Engineer: The target is a bacterial lysozyme: MTIMNTVEQIKKHEGFRRFPYYCTAGKLTIGYGRNLEQNGIAEEEAEQLLAQDVANAQAGVRRRVDISHCNEARQAVLTNMAFNLGVRGLLGFSNMLDAVQHGDFERAALEMLDSRWAKQVPERAEELAQQMLSGQWQS

The starting nanobody, numbered sequentially along its chain, is: EVQLVESGGGLVQAGGSLRLSCAASGSISNIVFIGWYRQAPGKQRVVVASITGSGRLGYSNSVKGRFTISRDNAKNTVYLQMNSLKPEDTAVYYCWLRTSSKRDYWGQGTQVTVSS

Modelled complex:
């Protein structure tokens, strides 16, 4: 059984770069020689990346936060915030997370809105605070 | 000091409609949440509908499509229009308001009873 030789040759010649770099022609490039300035990413590729990033955020939340009082909609609030801020950024919401871990979702929603994050992304913060408050999907 | 007074509750047959009002008296500024909770006999109080300070609406799944929350800033009043009422909507309905100063205000509640 023959492996696809063209793909393997290109991997060998281009090498793998996890982070963006400028190639010898001065073009912003990533991975196995993908020119981001000309090719960007396709929507299907972005969806795959998003699925991975959401799964990572979700796993990070589940390892660090007691979500036993949360239904799926409330867990999704925490995952969305971890995606936006990073897991460590979410962990800085000490009062909000304390409220979540005690099932005090009114207090949790209020602590979300009483934050610098909420001032920076007011529409996102208000939608997620409604979802935390009600335990119901808002979109 | 803020006082919340609910009105509009009562007895209605299934499929009917009621409109609840919550009039706020006193000086209100910087509302973070305003909305309606309900408590059925023997159950915990749960949120039914809410409005954020910027006006974003939220509903529980059990009432979505049947209930509409709205606010009249000129009258300092929030409304809950309840259509297609079902017996499981029977509860005491409470108005709730939270300000940016972290003060909670609750009304005394209004009874809604839906008969089959």
């Amino acid at each position: 059984m023959t492996i696809m030789n063209t793909v393997e040759q290109i991997k060998k010649h281009e090498g793998f770069r996890r982070f963006p770099y400028y190639c010898t022609a001065g073009k912003l490039t990533i991975g196995y020689g993908r020119n981001l300035e000309q090719n960007g990413i396709a929507e299907e590729e972005a969806e795959q990346l998003l699925a991975q990033d959401v799964a990572n955020a979700q796993a990070g939340v589940r390892r660090r936060v007691d979500i036993s009082h949360c239904n799926e909609a409330r867990q999704a609030v925490l995952t969305n915030m971890a995606f936006n801020l990073g897991v460590r950024g979410l962990l800085g919401f000490s009062n909000m997370l304390d409220a979540v871990q005690h099932g005090d979702f009114e207090r949790a929603a209020l602590e979300m809105l009483d934050s610098r994050w909420a001032k920076q992304v007011p529409e996102r913060a208000e939608e997620l605070a409604q979802q935390m408050l009600s335990g119901q999907w808002q979109s | 000091e803020v006082q919340l007074v609910e009105s509009g509750g009562g007895l209605v047959q299934a499929g009917g409609s009621l409109r609840l009002s919550c009039a706020a008296s006193g000086s209100i500024s910087n509302i973070v949440f305003i909305g309606w909770y309900r408590q059925a006999p023997g159950k915990q109080r749960v949120v039914v509908a809410s409005i954020t300070g910027s006006g974003r609406l939220g509903y529980s799944n059990s009432v979505k499509g049947r209930f509409t929350i709205s606010r009249d800033n000129a009258k300092n009043t929030v409304y809950l229009q309840m259509n297609s009422l079902k017996p499981e909507d029977t509860a005491v309905y409470y108005c709730w308001l939270r300000t940016s100063s972290k003060r909670d205000y609750w009304g005394q509640g209004t009874q809604v009873t839906v008969s089959s």

All structures and changes in binding here are computed predictions, and none has been confirmed by measurement.

Weaker or stronger: the binder with R56T+T99L, in CDR2 and CDR3?

Analyst: The starting design has no reliable pose, so the old residues' contacts are unknown. The prediction is stronger, and this variant becomes the reference. T56 rests against target E126 and hydrogen-bonds to it, with a backbone hydrogen bond to Q130, while L99 only grazes target L110. Threonine's short polar side chain may suit that helix surface, but neither mutation can be credited alone.

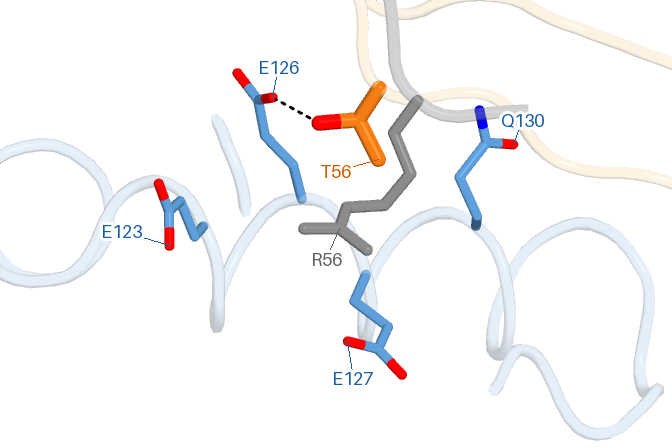
R56T near target E123, E126, E127 and Q130, with the old side chain gray, the new one orange and target residues blue. Throughout, dashed lines are the polar contacts of just the one model drawn; the description keeps to bonds found in a majority of the models.

Engineer: Tell me whether S50H+W96M affects binding.

Analyst: S50 in CDR2 hydrogen-bonds to target Q130, and W96 in CDR3 lies against target L133. Predicted binding weakens sharply, and the binder can no longer be placed with confidence. Histidine may crowd the serine's site, or methionine may fail to replace the broad tryptophan ring.

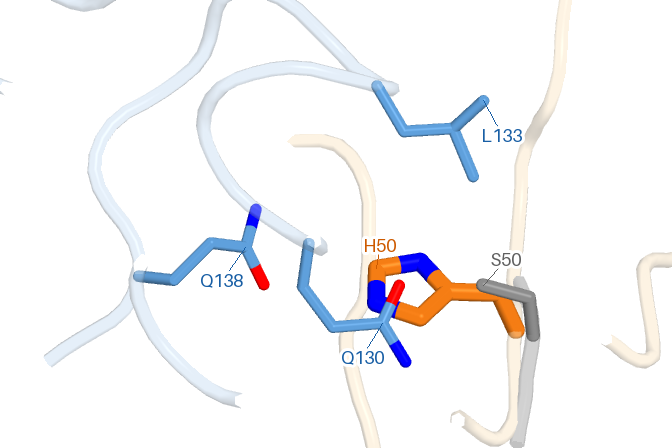
S50H laid onto the reference pose, with target Q130, L133 and Q138.

Engineer: Does F33Y render the binder less effective?

Analyst: F33 in CDR1 nestles among target A109, L113, A129, Q130 and L133, a mostly nonpolar helical patch. Yes, it is predicted to be far less effective, with no dependable pose. Tyrosine adds only a hydroxyl, which probably finds neither room nor a hydrogen-bond partner there.

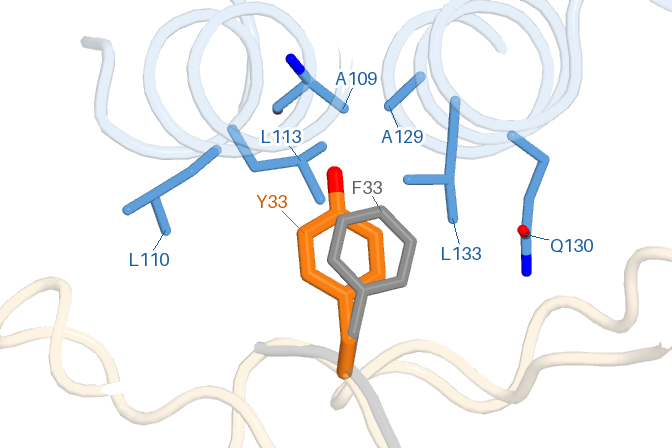
F33Y laid onto the reference pose, with target A109, L110, L113, A129, Q130 and L133.

Engineer: Weaker or stronger with F33I?

Analyst: This replaces the same ring in that nonpolar patch. Neither: predicted binding is about the same, so the reference stays. I33 only brushes target L110, Q130 and L133. Binder W96 gains contact with L110 as V32 loses it, and binder N61 and K102 lose their bonds to target Q136 and E111. The contacts don't explain the tie, though isoleucine does keep the site nonpolar.

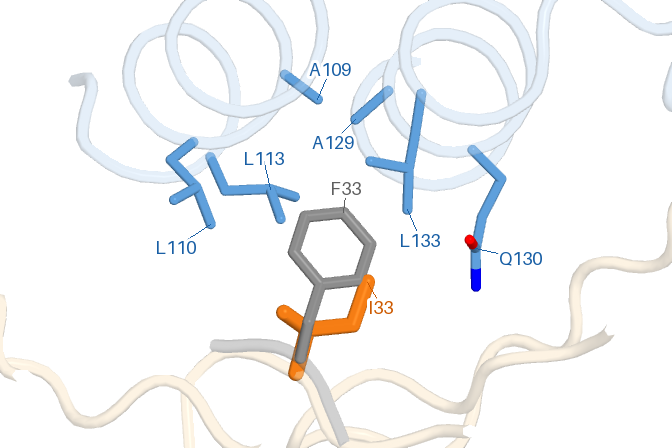
F33I with target A109, L110, L113, A129, Q130 and L133.

Engineer: Does V32F+G58S make a difference?

Analyst: V32 in CDR1 sits against target L110 and L113, and G58 in CDR2 lightly touches target Q130 and Q138. It seems to: modelled binding falls steeply, and the pose becomes uncertain. Phenylalanine could be too large for the valine's place, or position 58 may have no room for a side chain.

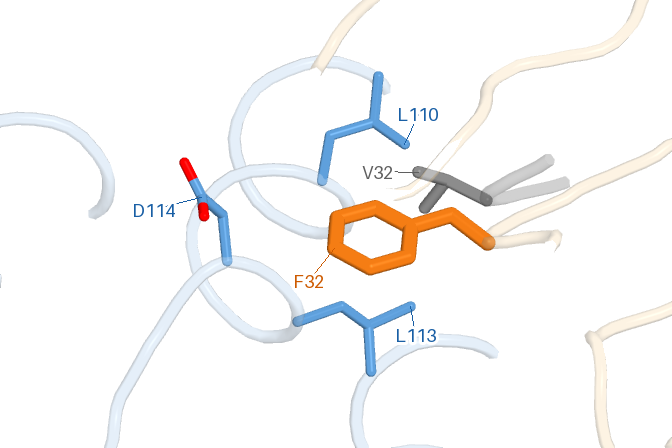
V32F with target L110, L113 and D114.

Engineer: Is the binder less effective with L57R+R98E?

Analyst: L57 in CDR2 skims target Q130 and Q138, while R98 in CDR3 leans on target L110. Yes, much less effective in the prediction, with no settled pose. Glutamate may be a poor neighbor for a leucine on a helix that also carries E106 and E111, but the new arginine at 57 could be responsible too.

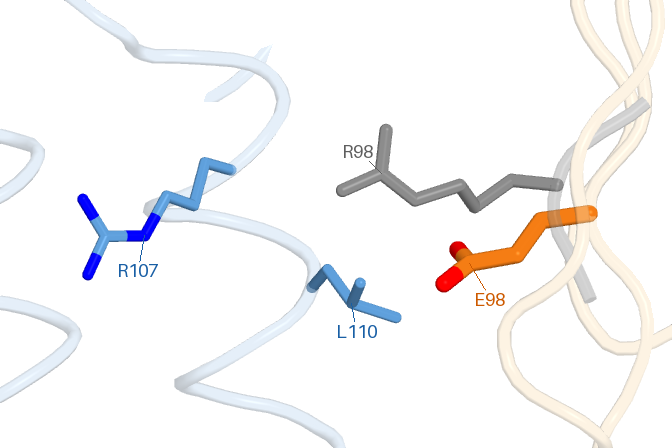
R98E laid onto the reference pose, with target R107 and L110.

Engineer: Weaker or stronger: F33D+L57E?

Analyst: F33 fills the patch around target L113 and L133, and L57 has just its light contact with the target glutamines. The prediction is far weaker, without a trustworthy pose. Burying aspartate among nonpolar side chains is probably costly, and both mutations bring negative charge toward an already acidic face.

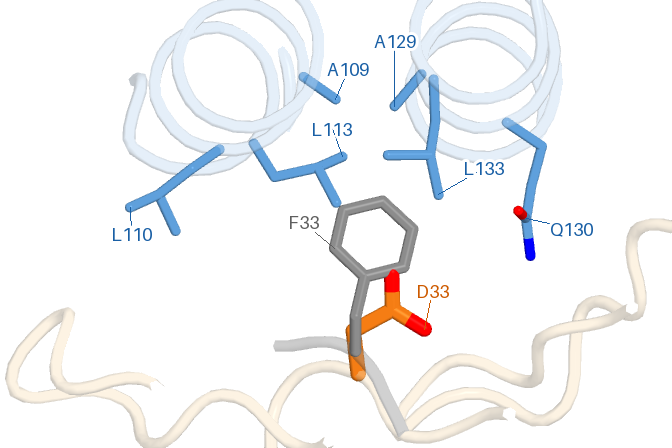
F33D laid onto the reference pose, with target A109, L110, L113, A129, Q130 and L133.

Engineer: Tell me whether S50E+Y59F affects binding.

Analyst: S50 hydrogen-bonds to target Q130, and Y59, also in CDR2, has a backbone hydrogen bond with target Q138. Computed binding drops a long way, and no clear pose emerges. Phenylalanine could in principle keep a backbone bond, so I suspect the larger, charged residue at 50, though it isn't tested alone.

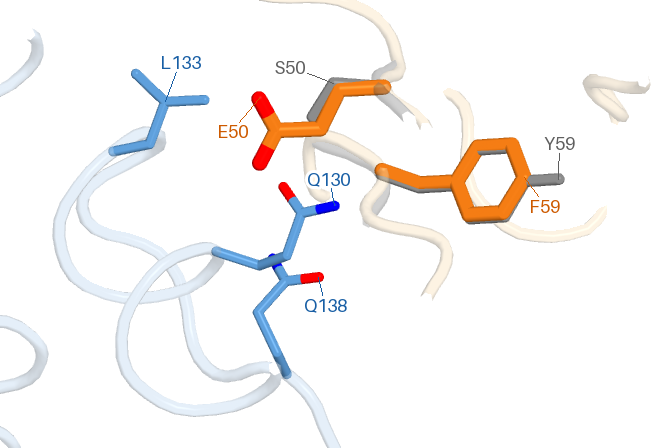
S50E+Y59F laid onto the reference pose, with target Q130, L133 and Q138.

Engineer: Does T56R+R98Y make the binder less effective?

Analyst: T56 bonds to target E126 and Q130, and R98 rests on target L110. No, it is predicted to be about equally effective, and the reference is unchanged. R56 trades the E126 hydrogen bond for a salt bridge to target E127, while Y98 stays against L110. Binder V32, N61 and W96 lose contacts with target L110, Q136 and L133, respectively. Gains and losses may cancel, and threonine at 56 appears not to be essential.

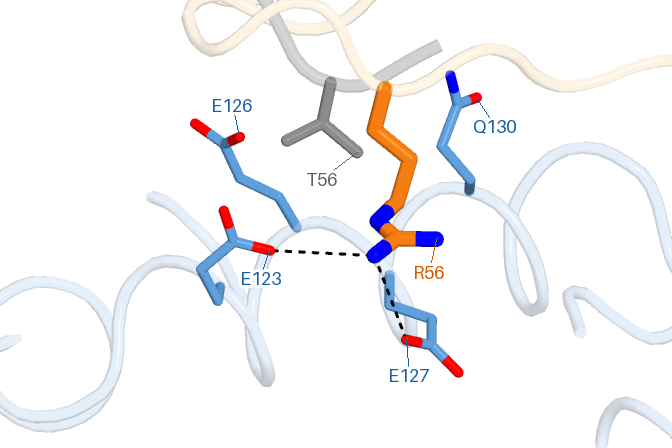
T56R with target E123, E126, E127 and Q130.

Engineer: Weaker or stronger with S54Y+S100R?

Analyst: S54 in CDR2 hydrogen-bonds to target E126, while S100 in CDR3 has no lasting contact. The prediction is stronger, making this the new reference. Y54 lies against target P122 and E126, with a backbone hydrogen bond to E126, and R100 hydrogen-bonds to the backbone of target L113. The longer reach of these side chains may outweigh losing the bonds from binder N61 and K102 to target Q136 and E111. Their shares can't be separated.

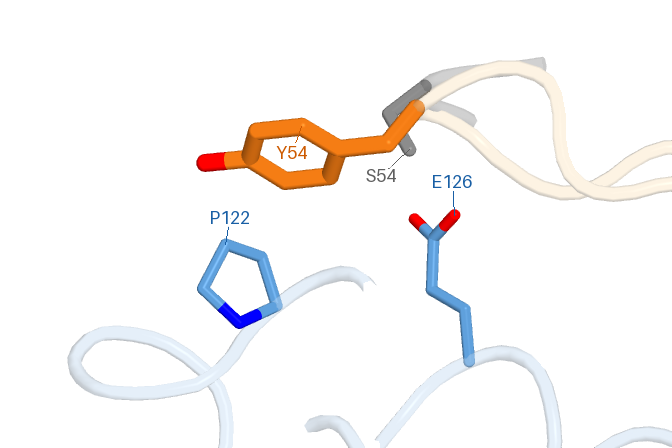
S54Y with target P122 and E126.

Engineer: Does I51W+Y59E change binding?

Analyst: I51 in CDR2 grazes target Q130, and Y59 has its backbone bond with target Q138. It seems to: predicted binding is much weaker, and the binder's placement is unresolved. Position 51 usually points into a nanobody's core, where tryptophan could distort the loop. Exchanging the ring at 59 for a negative charge could also hurt.

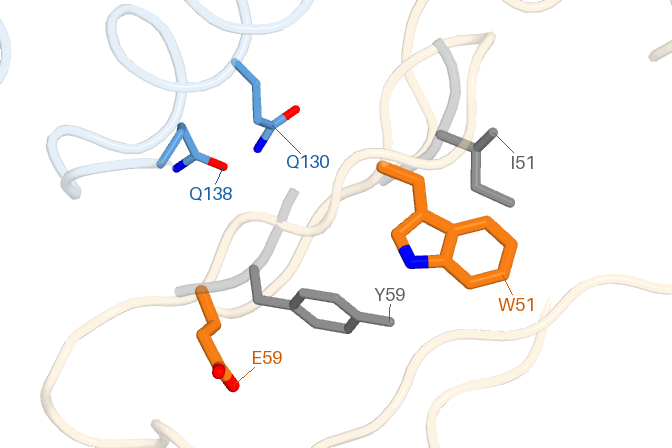
I51W+Y59E with target Q130 and Q138.

Engineer: Does R98L render the binder less effective?

Analyst: R98 lies against target L110, with no salt bridge to use its charge. No, the prediction is far more effective, and this becomes the reference. L98 keeps the L110 contact. Binder R100 gains a salt bridge to target D114, and binder K102 meets L110 and regains its bridge to E111, although binder Y54 loses its P122 contact and backbone bond, and F33 slips off L110. Leucine probably suits its nonpolar neighbor better and may let CDR3 settle toward the acidic residues.

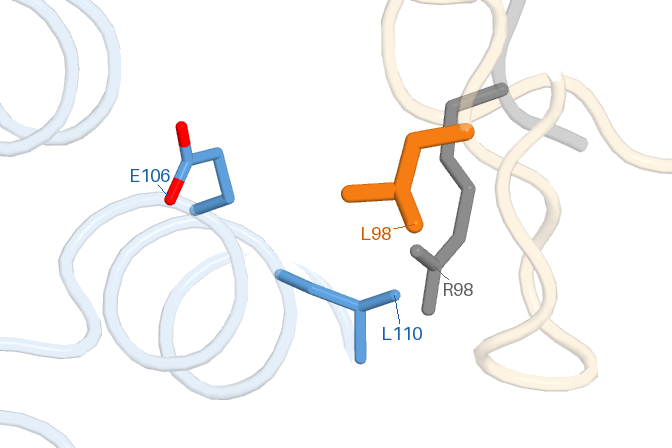
R98L with target E106 and L110.

Engineer: Weaker or stronger: I51T+K102R?

Analyst: I51 is only just in reach of target Q130, while K102 in CDR3 touches target L110 and pairs with E111. Modelled binding is stronger, so both mutations join the reference. T51 remains marginal, whereas R102 keeps the lysine's contacts and adds a salt bridge to target D114. Arginine's broad charged group plausibly spans the acids better, but T51 may contribute too.

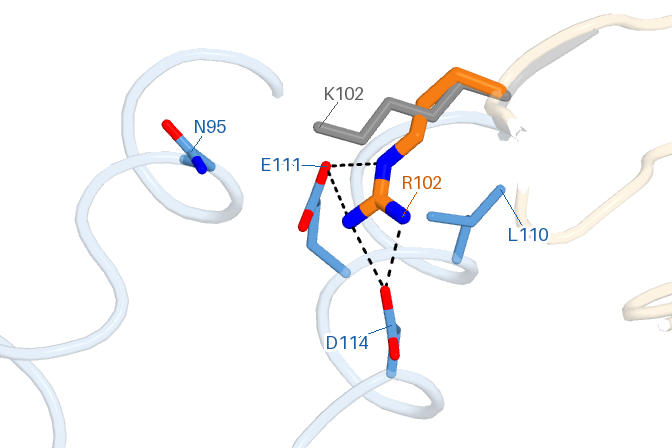
K102R with target N95, L110, E111 and D114.

Engineer: Tell me whether L99A affects binding.

Analyst: L99 in CDR3 makes only glancing contact with target L110. It doesn't appear to: predicted binding is about level, and the reference keeps leucine. A99 touches L110 just as lightly, suggesting that this side chain does little at the interface.

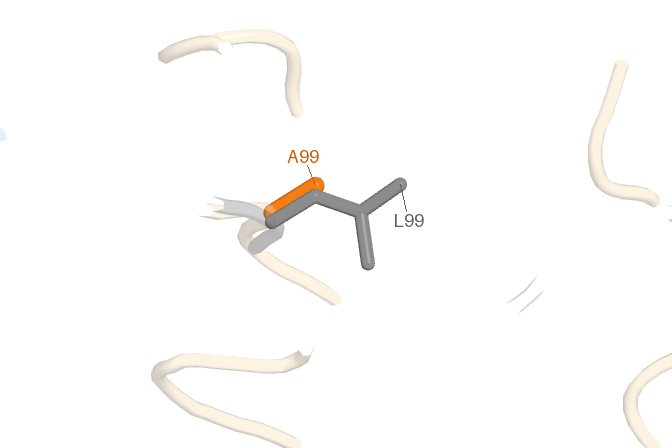
L99A, with no target residue close enough to be drawn.

Engineer: Is the binder less effective with F33V+T51Q?

Analyst: F33 occupies the nonpolar patch, and T51 brushes target Q130. Yes, far less effective by prediction. V33 keeps only faint contact with target L113 and L133, while Q51 still just brushes Q130. Valine may be too small for the patch, although isoleucine was tolerated with sparse contacts, so glutamine at 51 may share the blame.

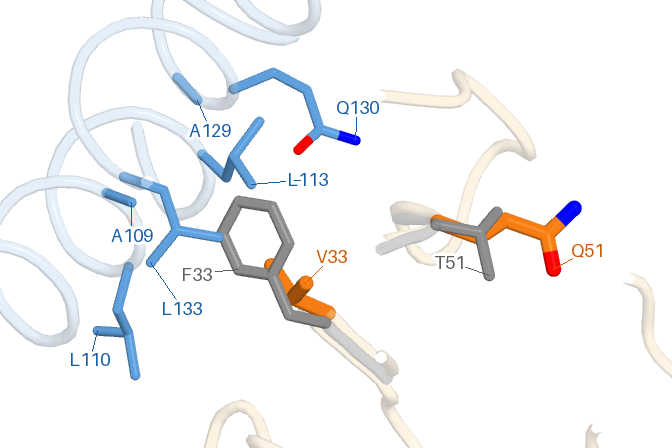
F33V+T51Q with target A109, L110, L113, A129, Q130 and L133.

Engineer: Weaker or stronger with G58R?

Analyst: G58 lightly meets target Q130 and Q138. Computed binding is far weaker, and the pose is no longer well defined. This mutation stands alone, and the variant with serine here also fared badly. The position probably needs glycine's small size or backbone freedom.

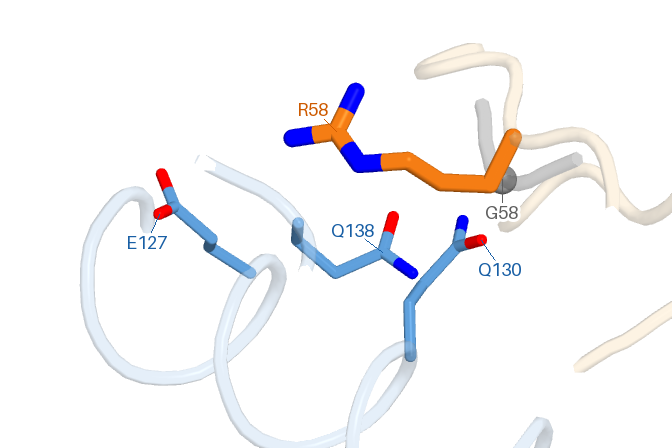
G58R with target E127, Q130 and Q138.

Engineer: Does F33I+L57K affect binding?

Analyst: F33 reaches across target A109, L113, A129, Q130 and L133, and L57 skims Q130 and Q138. It seems to: predicted binding weakens. I33 holds only L113 and L133, K57 stays peripheral, and binder T52 loses its contact with Q130. F33I alone was neutral, which casts suspicion on the lysine, but that comparison used an earlier reference.

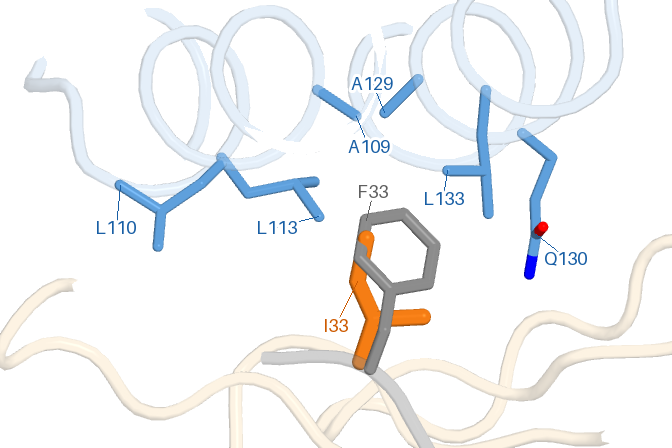
F33I with target A109, L110, L113, A129, Q130 and L133.

Engineer: Which design is best overall?

Analyst: The one carrying I51T+S54Y+R56T+R98L+T99L+S100R+K102R. It has a confidently modelled interface and is predicted to bind far better than the start. Its sequence is: EVQLVESGGGLVQAGGSLRLSCAASGSISNIVFIGWYRQAPGKQRVVVASTTGYGTLGYSNSVKGRFTISRDNAKNTVYLQMNSLKPEDTAVYYCWLLLRSRRDYWGQGTQVTVSS

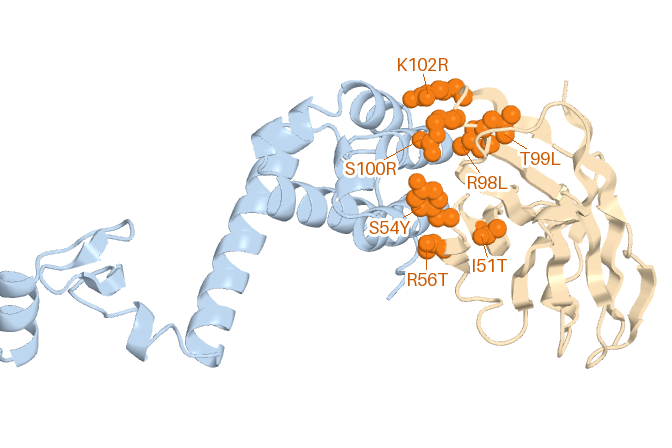
The final complex, with the target pale blue, the binder pale orange and side chains that differ from the start as orange spheres.

Engineer: What does this target want from a binder?

Analyst: The predictions favor a nonpolar center with polar and positive groups around it. Binder F33 covers the patch around target L113 and L133, supported by V32 and W96. Leucine at binder position 98, against target L110, gives the clearest gain from a single mutation. Beside it, binder R100 and R102 pair with target D114, and R102 also reaches E111.

Along the target helix bearing E126 and Q130, the favored design hydrogen-bonds through small polar residues, binder S50, T52 and T56, with Y54 lying against E126. Binder Y37, Y59 and N61 add hydrogen bonds to target E106, Q138 and Q136, respectively, and binder V47 rests on S134. Position 99 accepts leucine or alanine.

The predictions argue most directly against tyrosine at binder position 33 and arginine in place of G58. With less certainty, because those mutations came in pairs, they also disfavor aspartate or valine at 33, larger residues at 32, 50 and 51, any charge at 57, and glutamate at 59 or 98.